Mutations in a nanobody designed against HutD

Target, the histidine utilization protein HutD (possibly one domain of it): MTAAPMAAIPDHSRGDTAPSTSMRIVRGAALAAAPWKNGGGVTREVAVHPPGAGFDNFVWRVSVADVERSGPFSRFAGVDRTLVLLAGAGMQIADARGMAQTSLTAPFAFVQFPGELAIDAALVDGPTRDLNIMLRRGLATSAVELWHGPGEHRLDADTVLVFCAEGPIELTDGEGAFVRLDTMDTLRVDGARAWHCTVTGGGSAVAIGIRGAC

Starting nanobody (VHH): QVQLVESGGGLVQAGDSLRLACAASGILFILQTVGWFRQAPGKEREYIARINWSGTQTYYADSVKGRYTISRDNAKNTAYLQMNSLKPEDTANYYCAAGGRLSDRDRAEAWDYWGQGTQVTVSS

Structure prediction before any mutation:
């Protein structure tokens, strides 16, 4: 068990000359809840690129959904999706004809699929909370990792998101900046070139490195 | 019910090539990360390679990098392992695996579904 440094000060990293790294915390408590029209759940957008993009023009979008009813997945032409189970008993995912099934039921179980796929979710026992990563095909790629407990991590991406799935998480980046994340908080690191951090504590995070295709 | 069925194993000589196939049924194959493992007698299963759902990201263990190529054909619900420049050390029962969790993919415990295996024997 590692004690946090006494001199650590939680802050965002300061940008300066190019290439520059910037860090900010997106607090879970500040995320805007967007109920679905059908009443089957609530989505909270964690991050999007470019800033302010909607469903018609995002390059990538990361959100957390509370799924309260079984039903079909929304279809998103030209989008690749990653879905990670964060909480709840999970779901069975089936093609529209019910002929084949895949379970999403273990902690941090995940699936990746084209957004055009016609699939349905059947909740196993009550609601789920899911992390959803959407990438416009051909414009962005991602690498997704699960971090448990203390560790050292290196990522190299245009943007890194460290989503705190089970808090608290304390981390120090390679320049000594100290960050504390509670459950549903996200650290966003833009310009994450050879980005390094050390994590302390027993929490869990989903770390997402996103690169543009060009 | 989920089935993964490996085929294509056999006896070959050192330096030869061999292609294994893993045919899947009963699961939504396109949602699956697919991996290959091998197991020599008395040893733990050894991670070999994995491929993401679209086939655009592949990963290899150092012991086979440059000699093995993983691929998939989602229309046929089948993954493949092309093995080139085979060595006697490659002799093992080869297993395909699918699904699983986000981390520790080089460990057998991270995978949900397994085939029964196909034997590859490389003579010197």

The site lay mostly on strands of HutD. The nanobody's CDR1 covered a largely hydrophobic patch including target Ile93, Val111, Phe113 and Leu117, and hydrogen-bonded to target Gln101 and Thr102. CDR2 sat near target Gln112 and Pro114, while CDR3 rested on target Phe110, Val144 and Leu146. All structures, and all verdicts on whether binding rose, fell or held, came from computation rather than measurement. Each mutant was made from, and compared with, the best nanobody so far, called the template. Residues are numbered sequentially along each chain, not by an antibody scheme.

The first mutant, Gln57Phe, replaced a CDR2 glutamine that grazed target Ser142. It ranked worse than the template. The complex could not be modelled reliably, so the cause was uncertain, but a ring unable to form hydrogen bonds may be a poor neighbour for a serine.

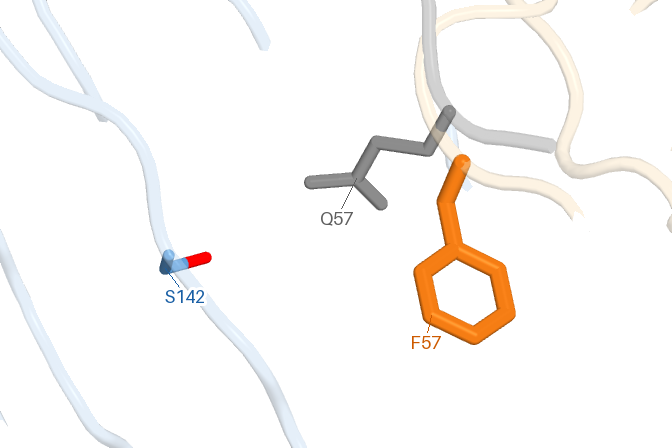
Gln57Phe beside target Ser142, with the old side chain gray, the new one orange and target residues blue. Here and below, any dashes link polar atoms that lie close in one sampled model; the description keeps to bonds found in a majority of the models.

Arg101Gly removed a CDR3 side chain that made only slight contact with target Phe108 and Phe110. Predicted affinity fell, and no dependable binding mode emerged. With so little contact to lose, the cost may have come from the flexibility that glycine adds to a loop.

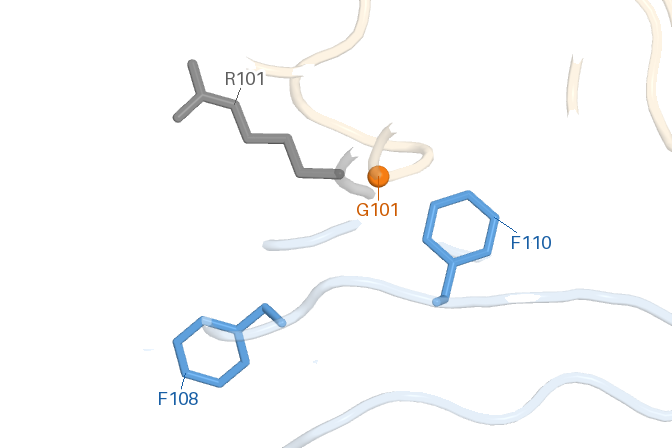
Arg101Gly with target Phe108 and Phe110.

Leu28Phe altered a CDR1 residue that lay against target Ile93, Ala94, Asp95, Ala100 and Thr102, with its backbone hydrogen-bonded to the last. The mutation was expected to hurt. The mutant's position on HutD was uncertain; plausibly, a rigid ring was too bulky for a space that accommodated leucine.

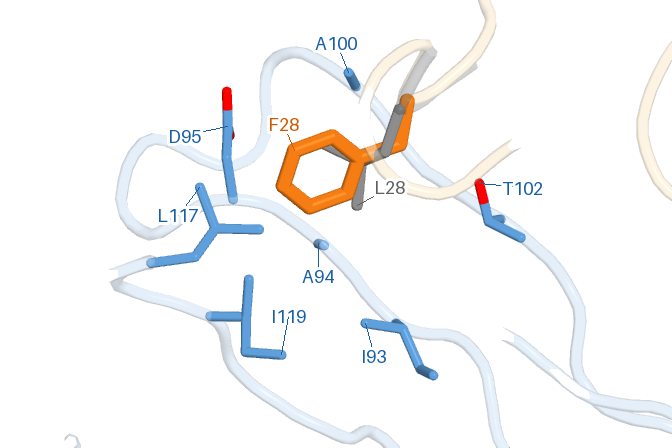
Leu28Phe among target Ile93, Ala94, Asp95, Ala100 and Thr102.

Ile27Leu/Trp53Leu changed a CDR1 residue that brushed target Ala100, Gln101 and Thr102, and a CDR2 tryptophan spread across target Asp80, Gln112, Phe113 and Pro114. This mutant was far inferior by the score and could not be placed with confidence. Loss of the broad indole surface was the likelier cause, although the mutations were not tested separately.

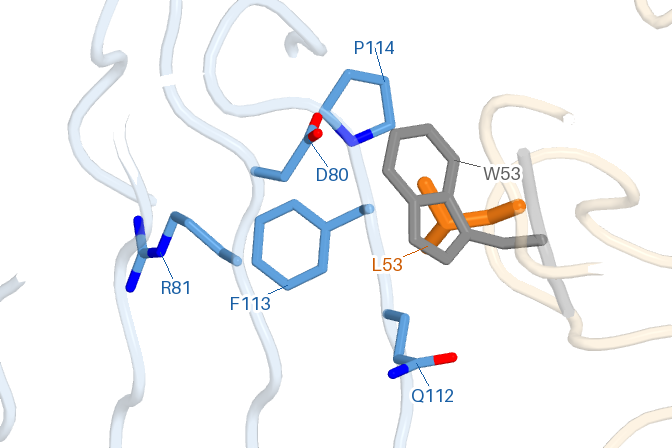
Trp53Leu with target Asp80, Arg81, Gln112, Phe113 and Pro114.

In Ile30Arg/Tyr113Phe, the original CDR1 isoleucine rested on target Pro114 and Leu117, and the CDR3 tyrosine lightly touched target Thr102 and Ser103. The pair ranked worse and gave no trustworthy complex. Either a charge on a nonpolar patch or the loss of a hydroxyl near polar residues could have been responsible.

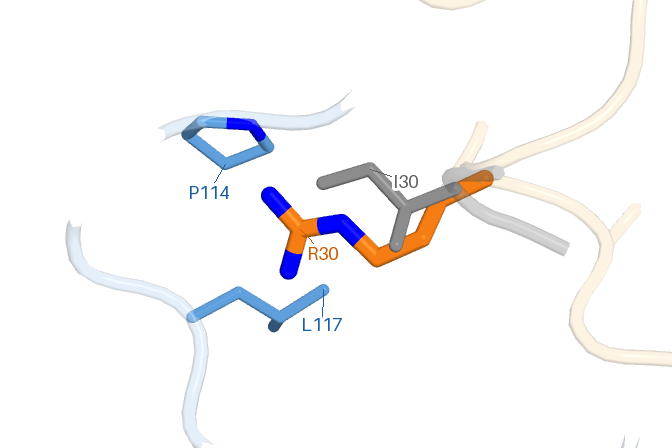
Ile30Arg against target Pro114 and Leu117.

Leu31Gln/Trp53Leu combined the same tryptophan replacement with a change to the CDR1 leucine nestled among target Ile93, Thr102, Val111 and Phe113. Predicted affinity fell sharply. No reliable structure was obtained, but an amide in hydrophobic surroundings and a smaller side chain at binder position 53 were both plausible liabilities.

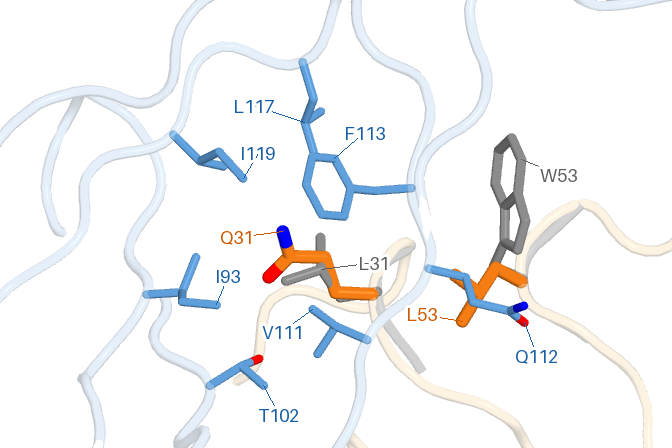
Leu31Gln/Trp53Leu laid onto the template's pose, with target Ile93, Thr102, Val111, Gln112 and Phe113.

Ile27Ser/Trp53Tyr put a small polar residue at the lightly engaged CDR1 position and a different aromatic where tryptophan had covered target Asp80 and Gln112 to Pro114. The combination was expected to hurt greatly, and its binding mode was unresolved. Tyrosine may have been too small to stand in for tryptophan, though the serine could also have contributed.

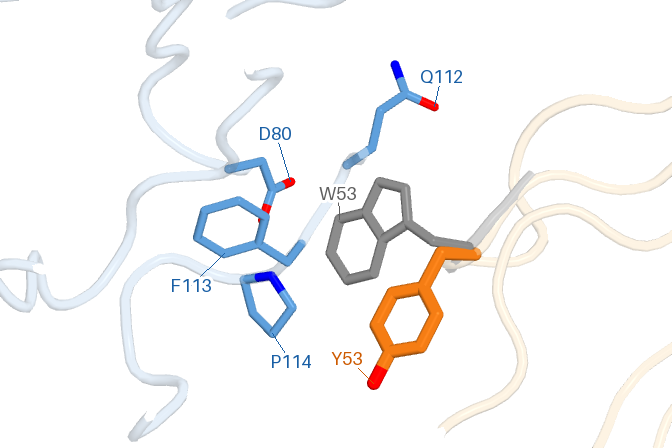
Trp53Tyr laid onto the template's pose, with target Asp80, Gln112, Phe113 and Pro114.

Leu31Met changed only the leucine that contacted target Ile93, Thr102, Val111 and Phe113. Predicted affinity rose markedly, and this mutant became the template. Methionine kept those partners and also reached target Leu117 and Ile119. Its longer, unbranched chain probably filled the hydrophobic pocket more completely while staying nonpolar.

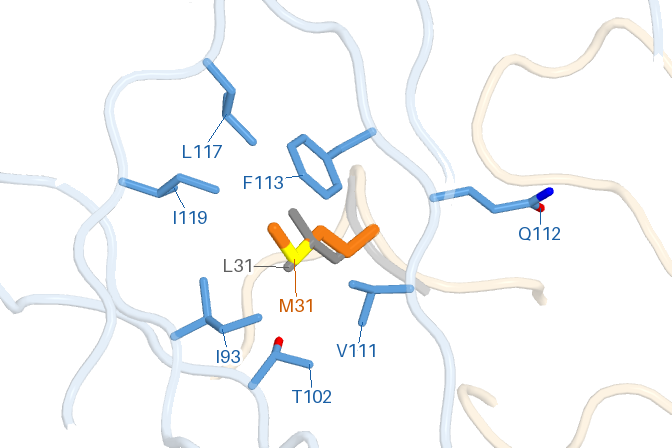
Leu31Met among target Ile93, Thr102, Val111, Phe113, Leu117 and Ile119.

Ile27Glu introduced a charge where isoleucine had skimmed target Ala100, Gln101 and Thr102. The mutant was inferior by the score. The glutamate lay against target Asp95, while binder Gly26 and Leu28 lost their backbone hydrogen bonds to target Gln101 and Thr102, and the leucine also left target Ala100. Like charges were thus close together, and the loop appeared to have slipped from its strand.

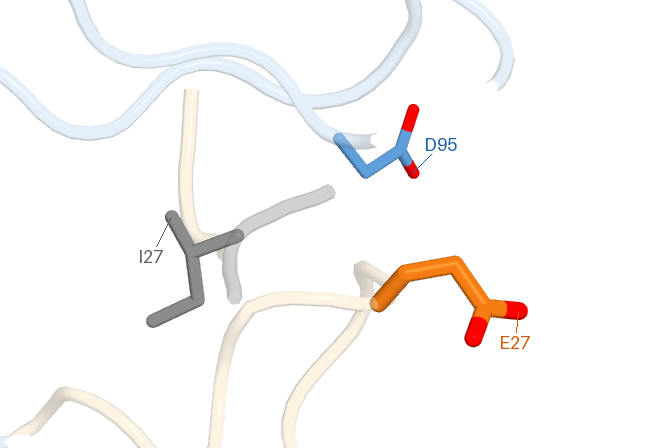
Ile27Glu and target Asp95, with the old binder laid onto the new pose.

Ile30Leu exchanged the isoleucine on target Pro114 and Leu117 for its isomer. It ranked worse. Leucine retained only the proline contact, and neighbouring binder Met31 lost touch with target Thr102 and Ile119. Side-chain shape evidently mattered here as well as hydrophobicity, perhaps because it helped seat the methionine.

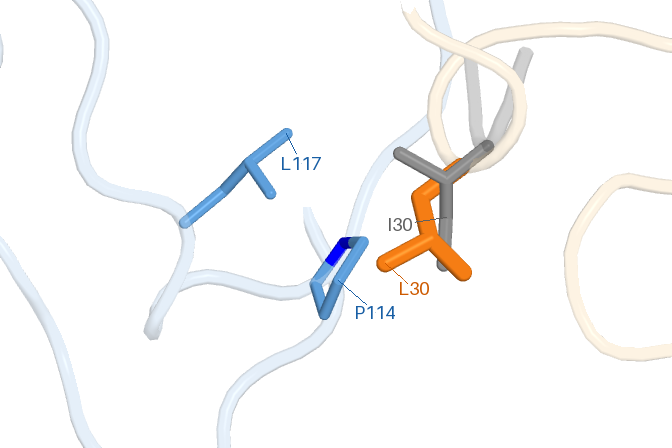
Ile30Leu with target Pro114 and Leu117.

Leu28Ile/Ser103Tyr changed the CDR1 leucine, by now against target Ile93 to Asp95 and Ala100 to Thr102, and a CDR3 serine with no persistent contact in this template. The pair was expected to help, and both mutations were carried forward. Isoleucine kept the backbone hydrogen bond and most of the packing, while tyrosine reached target Phe108, Leu146 and His148. New hydrogen bonds joined the backbones of binder Gly100 and target Phe110, and linked binder Tyr113 to target Ser103, although binder Met31 lost target Thr102 and Ile119. A ring covering unused surface offered a likely explanation, but neither mutation was isolated.

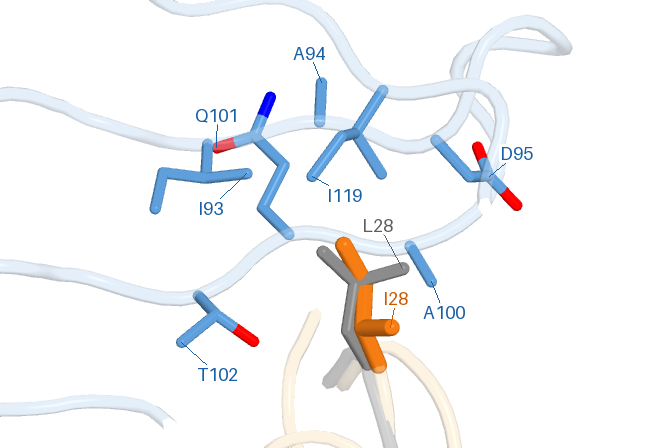
Leu28Ile with target Ile93, Ala94, Asp95, Ala100, Gln101 and Thr102.

Leu102Tyr enlarged a CDR3 residue that sat among target Val84, Phe110 and Val144 to Leu146, its backbone bonded to that of target Phe108. Predicted affinity fell steeply. Tyrosine hydrogen-bonded to the backbone of target Val144 but gave up target Val84, Leu146 and the backbone link. Binder Gly100 also lost its bond to target Phe110, and CDR1 contacts shifted. The ring probably did not fit the leucine's recess and pushed the loop away.

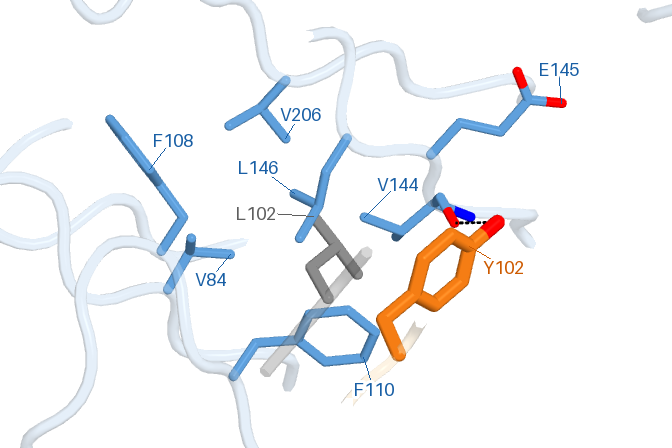
Leu102Tyr among target Val84, Phe108, Phe110, Val144, Glu145 and Leu146.

Ile27Tyr placed a ring at the position bordering target Ala100, Gln101 and Thr102. This mutant ranked far worse. Tyrosine made only faint contact with the first two, and binder Gly26, Gly100 and Tyr113 each lost a hydrogen bond to the target backbone. As glutamate had also broken the Gly26 bond, the isoleucine may have served mainly to hold CDR1 in shape.

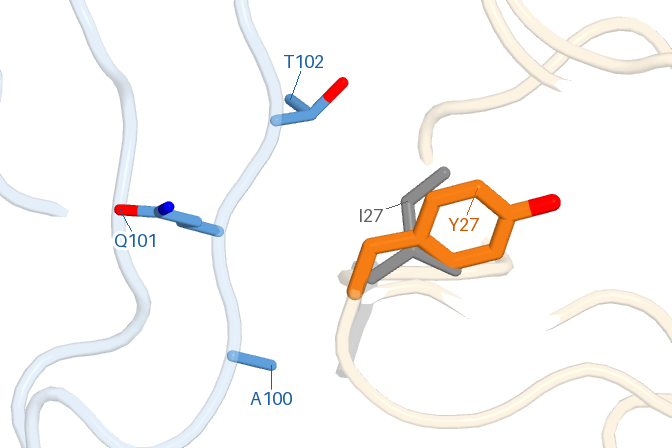
Ile27Tyr beside target Ala100, Gln101 and Thr102.

Asn52Gln lengthened a CDR2 side chain at the fringe of target Gln112. Predicted affinity was essentially unchanged, and the template was kept. Glutamine made the same marginal contact, consistent with a position that contributed little directly.

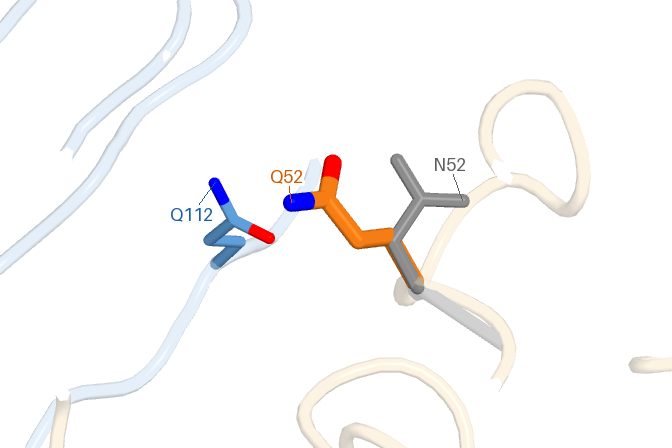
Asn52Gln near target Gln112.

Arg105Trp replaced a CDR3 arginine that leaned on target Phe110. The mutant ranked about level with the template and was not adopted. Tryptophan rested on the same ring, and binder Leu102 lost contact with target Glu145. Either large side chain could apparently cover the phenylalanine, with no clear need for a charge.

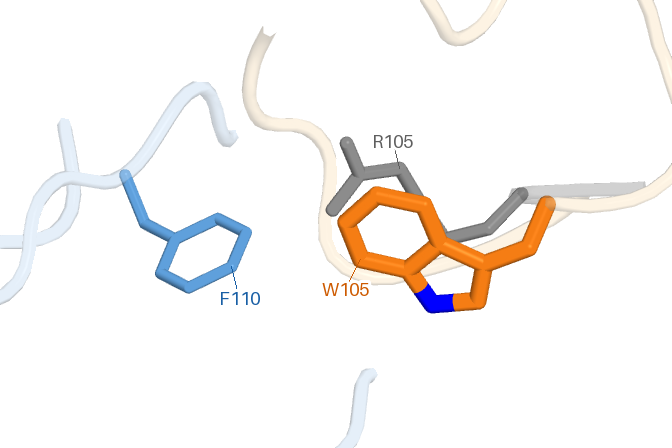
Arg105Trp against target Phe110.

Gly100Glu/Tyr113His altered two hydrogen-bonding CDR3 residues: the glycine paired with the backbone of target Phe110, and the tyrosine engaged target Ser103. Together they were expected to hurt severely. Glutamate touched target Phe110 without the backbone bond, histidine made no lasting contact, and binder Leu102 and Tyr103 both came away from target Phe108. A side chain at binder position 100 may have blocked the close approach of the backbones, though the shorter histidine could share the blame.

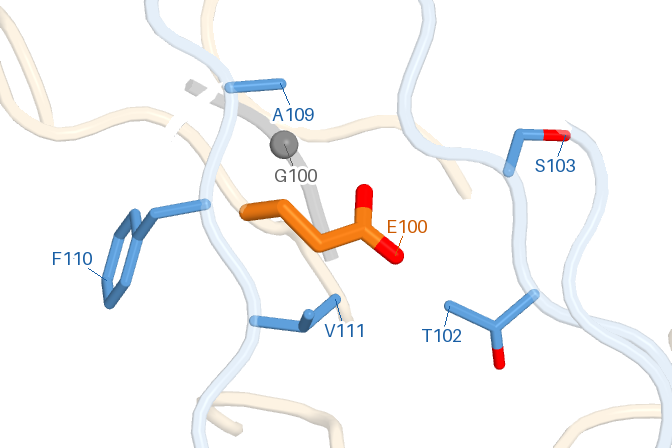
Gly100Glu with target Thr102, Ser103, Ala109, Phe110 and Val111.

Arg101Asn/Asp112Phe changed two charged CDR3 residues, the arginine skirting target Pro107 to Phe110 and the aspartate just reaching target Ser103. The mutant was superior by the score and became the template. Asparagine remained as peripheral as arginine, whereas phenylalanine settled on target Ala106 and Ala109. Binder Leu102 lost target Glu145, and binder Tyr113 lost one hydrogen bond to target Ser103. Covering the alanines with a nonpolar ring could explain the gain, but the two mutations were only assessed together.

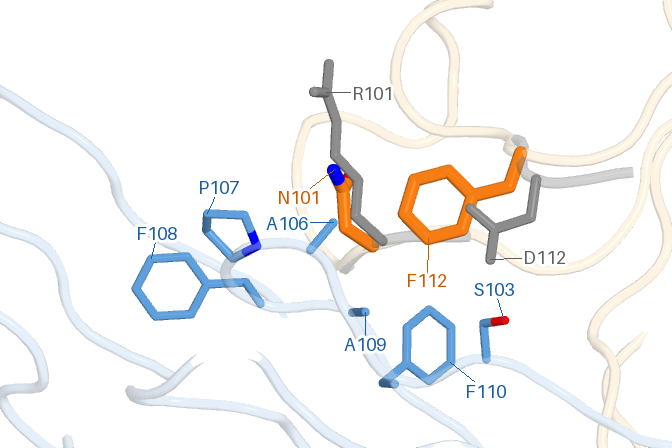
Arg101Asn/Asp112Phe with target Ser103 and Ala106 to Phe110.

Trp53Ser/Asn101Trp removed the indole lying over target Asp80 and Gln112 to Pro114, and added one where asparagine bordered target Pro107 to Phe110. The mutant was greatly inferior by the score. Serine contacted only target Gln112, hydrogen-bonding to its backbone, while the new tryptophan met target Ala106 and Ala109. These contacts probably could not replace the lost CDR2 packing, although the CDR3 mutation may have carried its own cost.

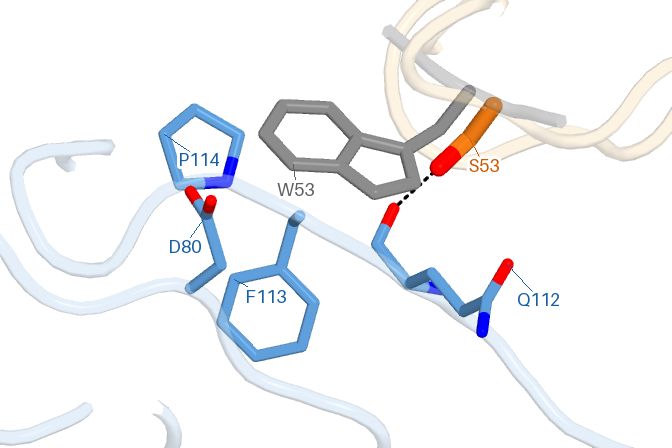
Trp53Ser with target Asp80, Gln112, Phe113 and Pro114.

The best design overall was therefore Leu28Ile/Leu31Met/Arg101Asn/Ser103Tyr/Asp112Phe, which ranked far better than the starting nanobody and had a confidently predicted interface.

Final nanobody: QVQLVESGGGLVQAGDSLRLACAASGIIFIMQTVGWFRQAPGKEREYIARINWSGTQTYYADSVKGRYTISRDNAKNTAYLQMNSLKPEDTANYYCAAGGNLYDRDRAEAWFYWGQGTQVTVSS

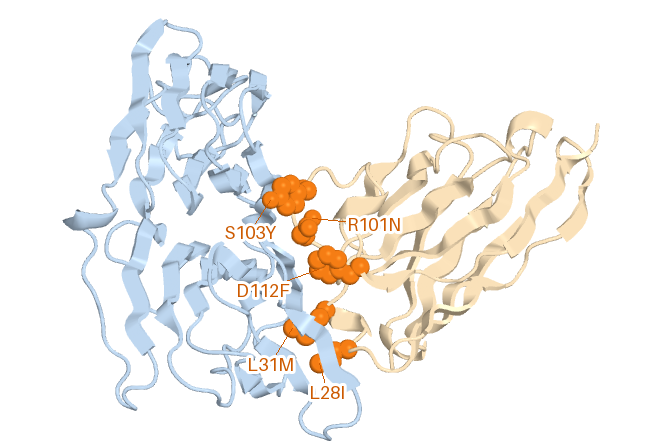
The final complex, with the target pale blue, the binder pale orange and side chains that differ from the start as orange spheres.

The predictions favored well-fitted hydrophobic side chains on loops held to HutD by backbone hydrogen bonds, which in the final model came from binder residues 26, 28, 31, 100 and 102. In CDR1, they favored methionine at 31 for the pocket around target Ile93, Val111 and Phe113, the clearest gain from a single mutation. They also favored isoleucine at 27 and 30, and a branched aliphatic residue at 28, with binder Gln32 bonding to target Thr102. In CDR2, Gln57 was preferred to phenylalanine and ended up bonded to the backbone of target Ser142. Binder Trp53 seemed best retained over target Phe113 and Pro114, since every mutant lacking it ranked far worse, although each carried a second mutation.

In CDR3, the predictions favored leucine at 102 against target Val84, Phe110 and Val144. With support only from double mutants, they also favored glycine at 100, tyrosine at 113, and aromatic rings at 103 and 112 to cover the surfaces around target Leu146 and Ala109. Binder positions 52 and 105 tolerated the substitutions tried. The changes to avoid, by these predictions, were rings at binder positions 27, 28, 57 and 102, an acid near target Asp95, glycine at binder position 101, probably polar or charged residues at binder positions 30 and 31, and those that pulled either loop's backbone away from the target's strands.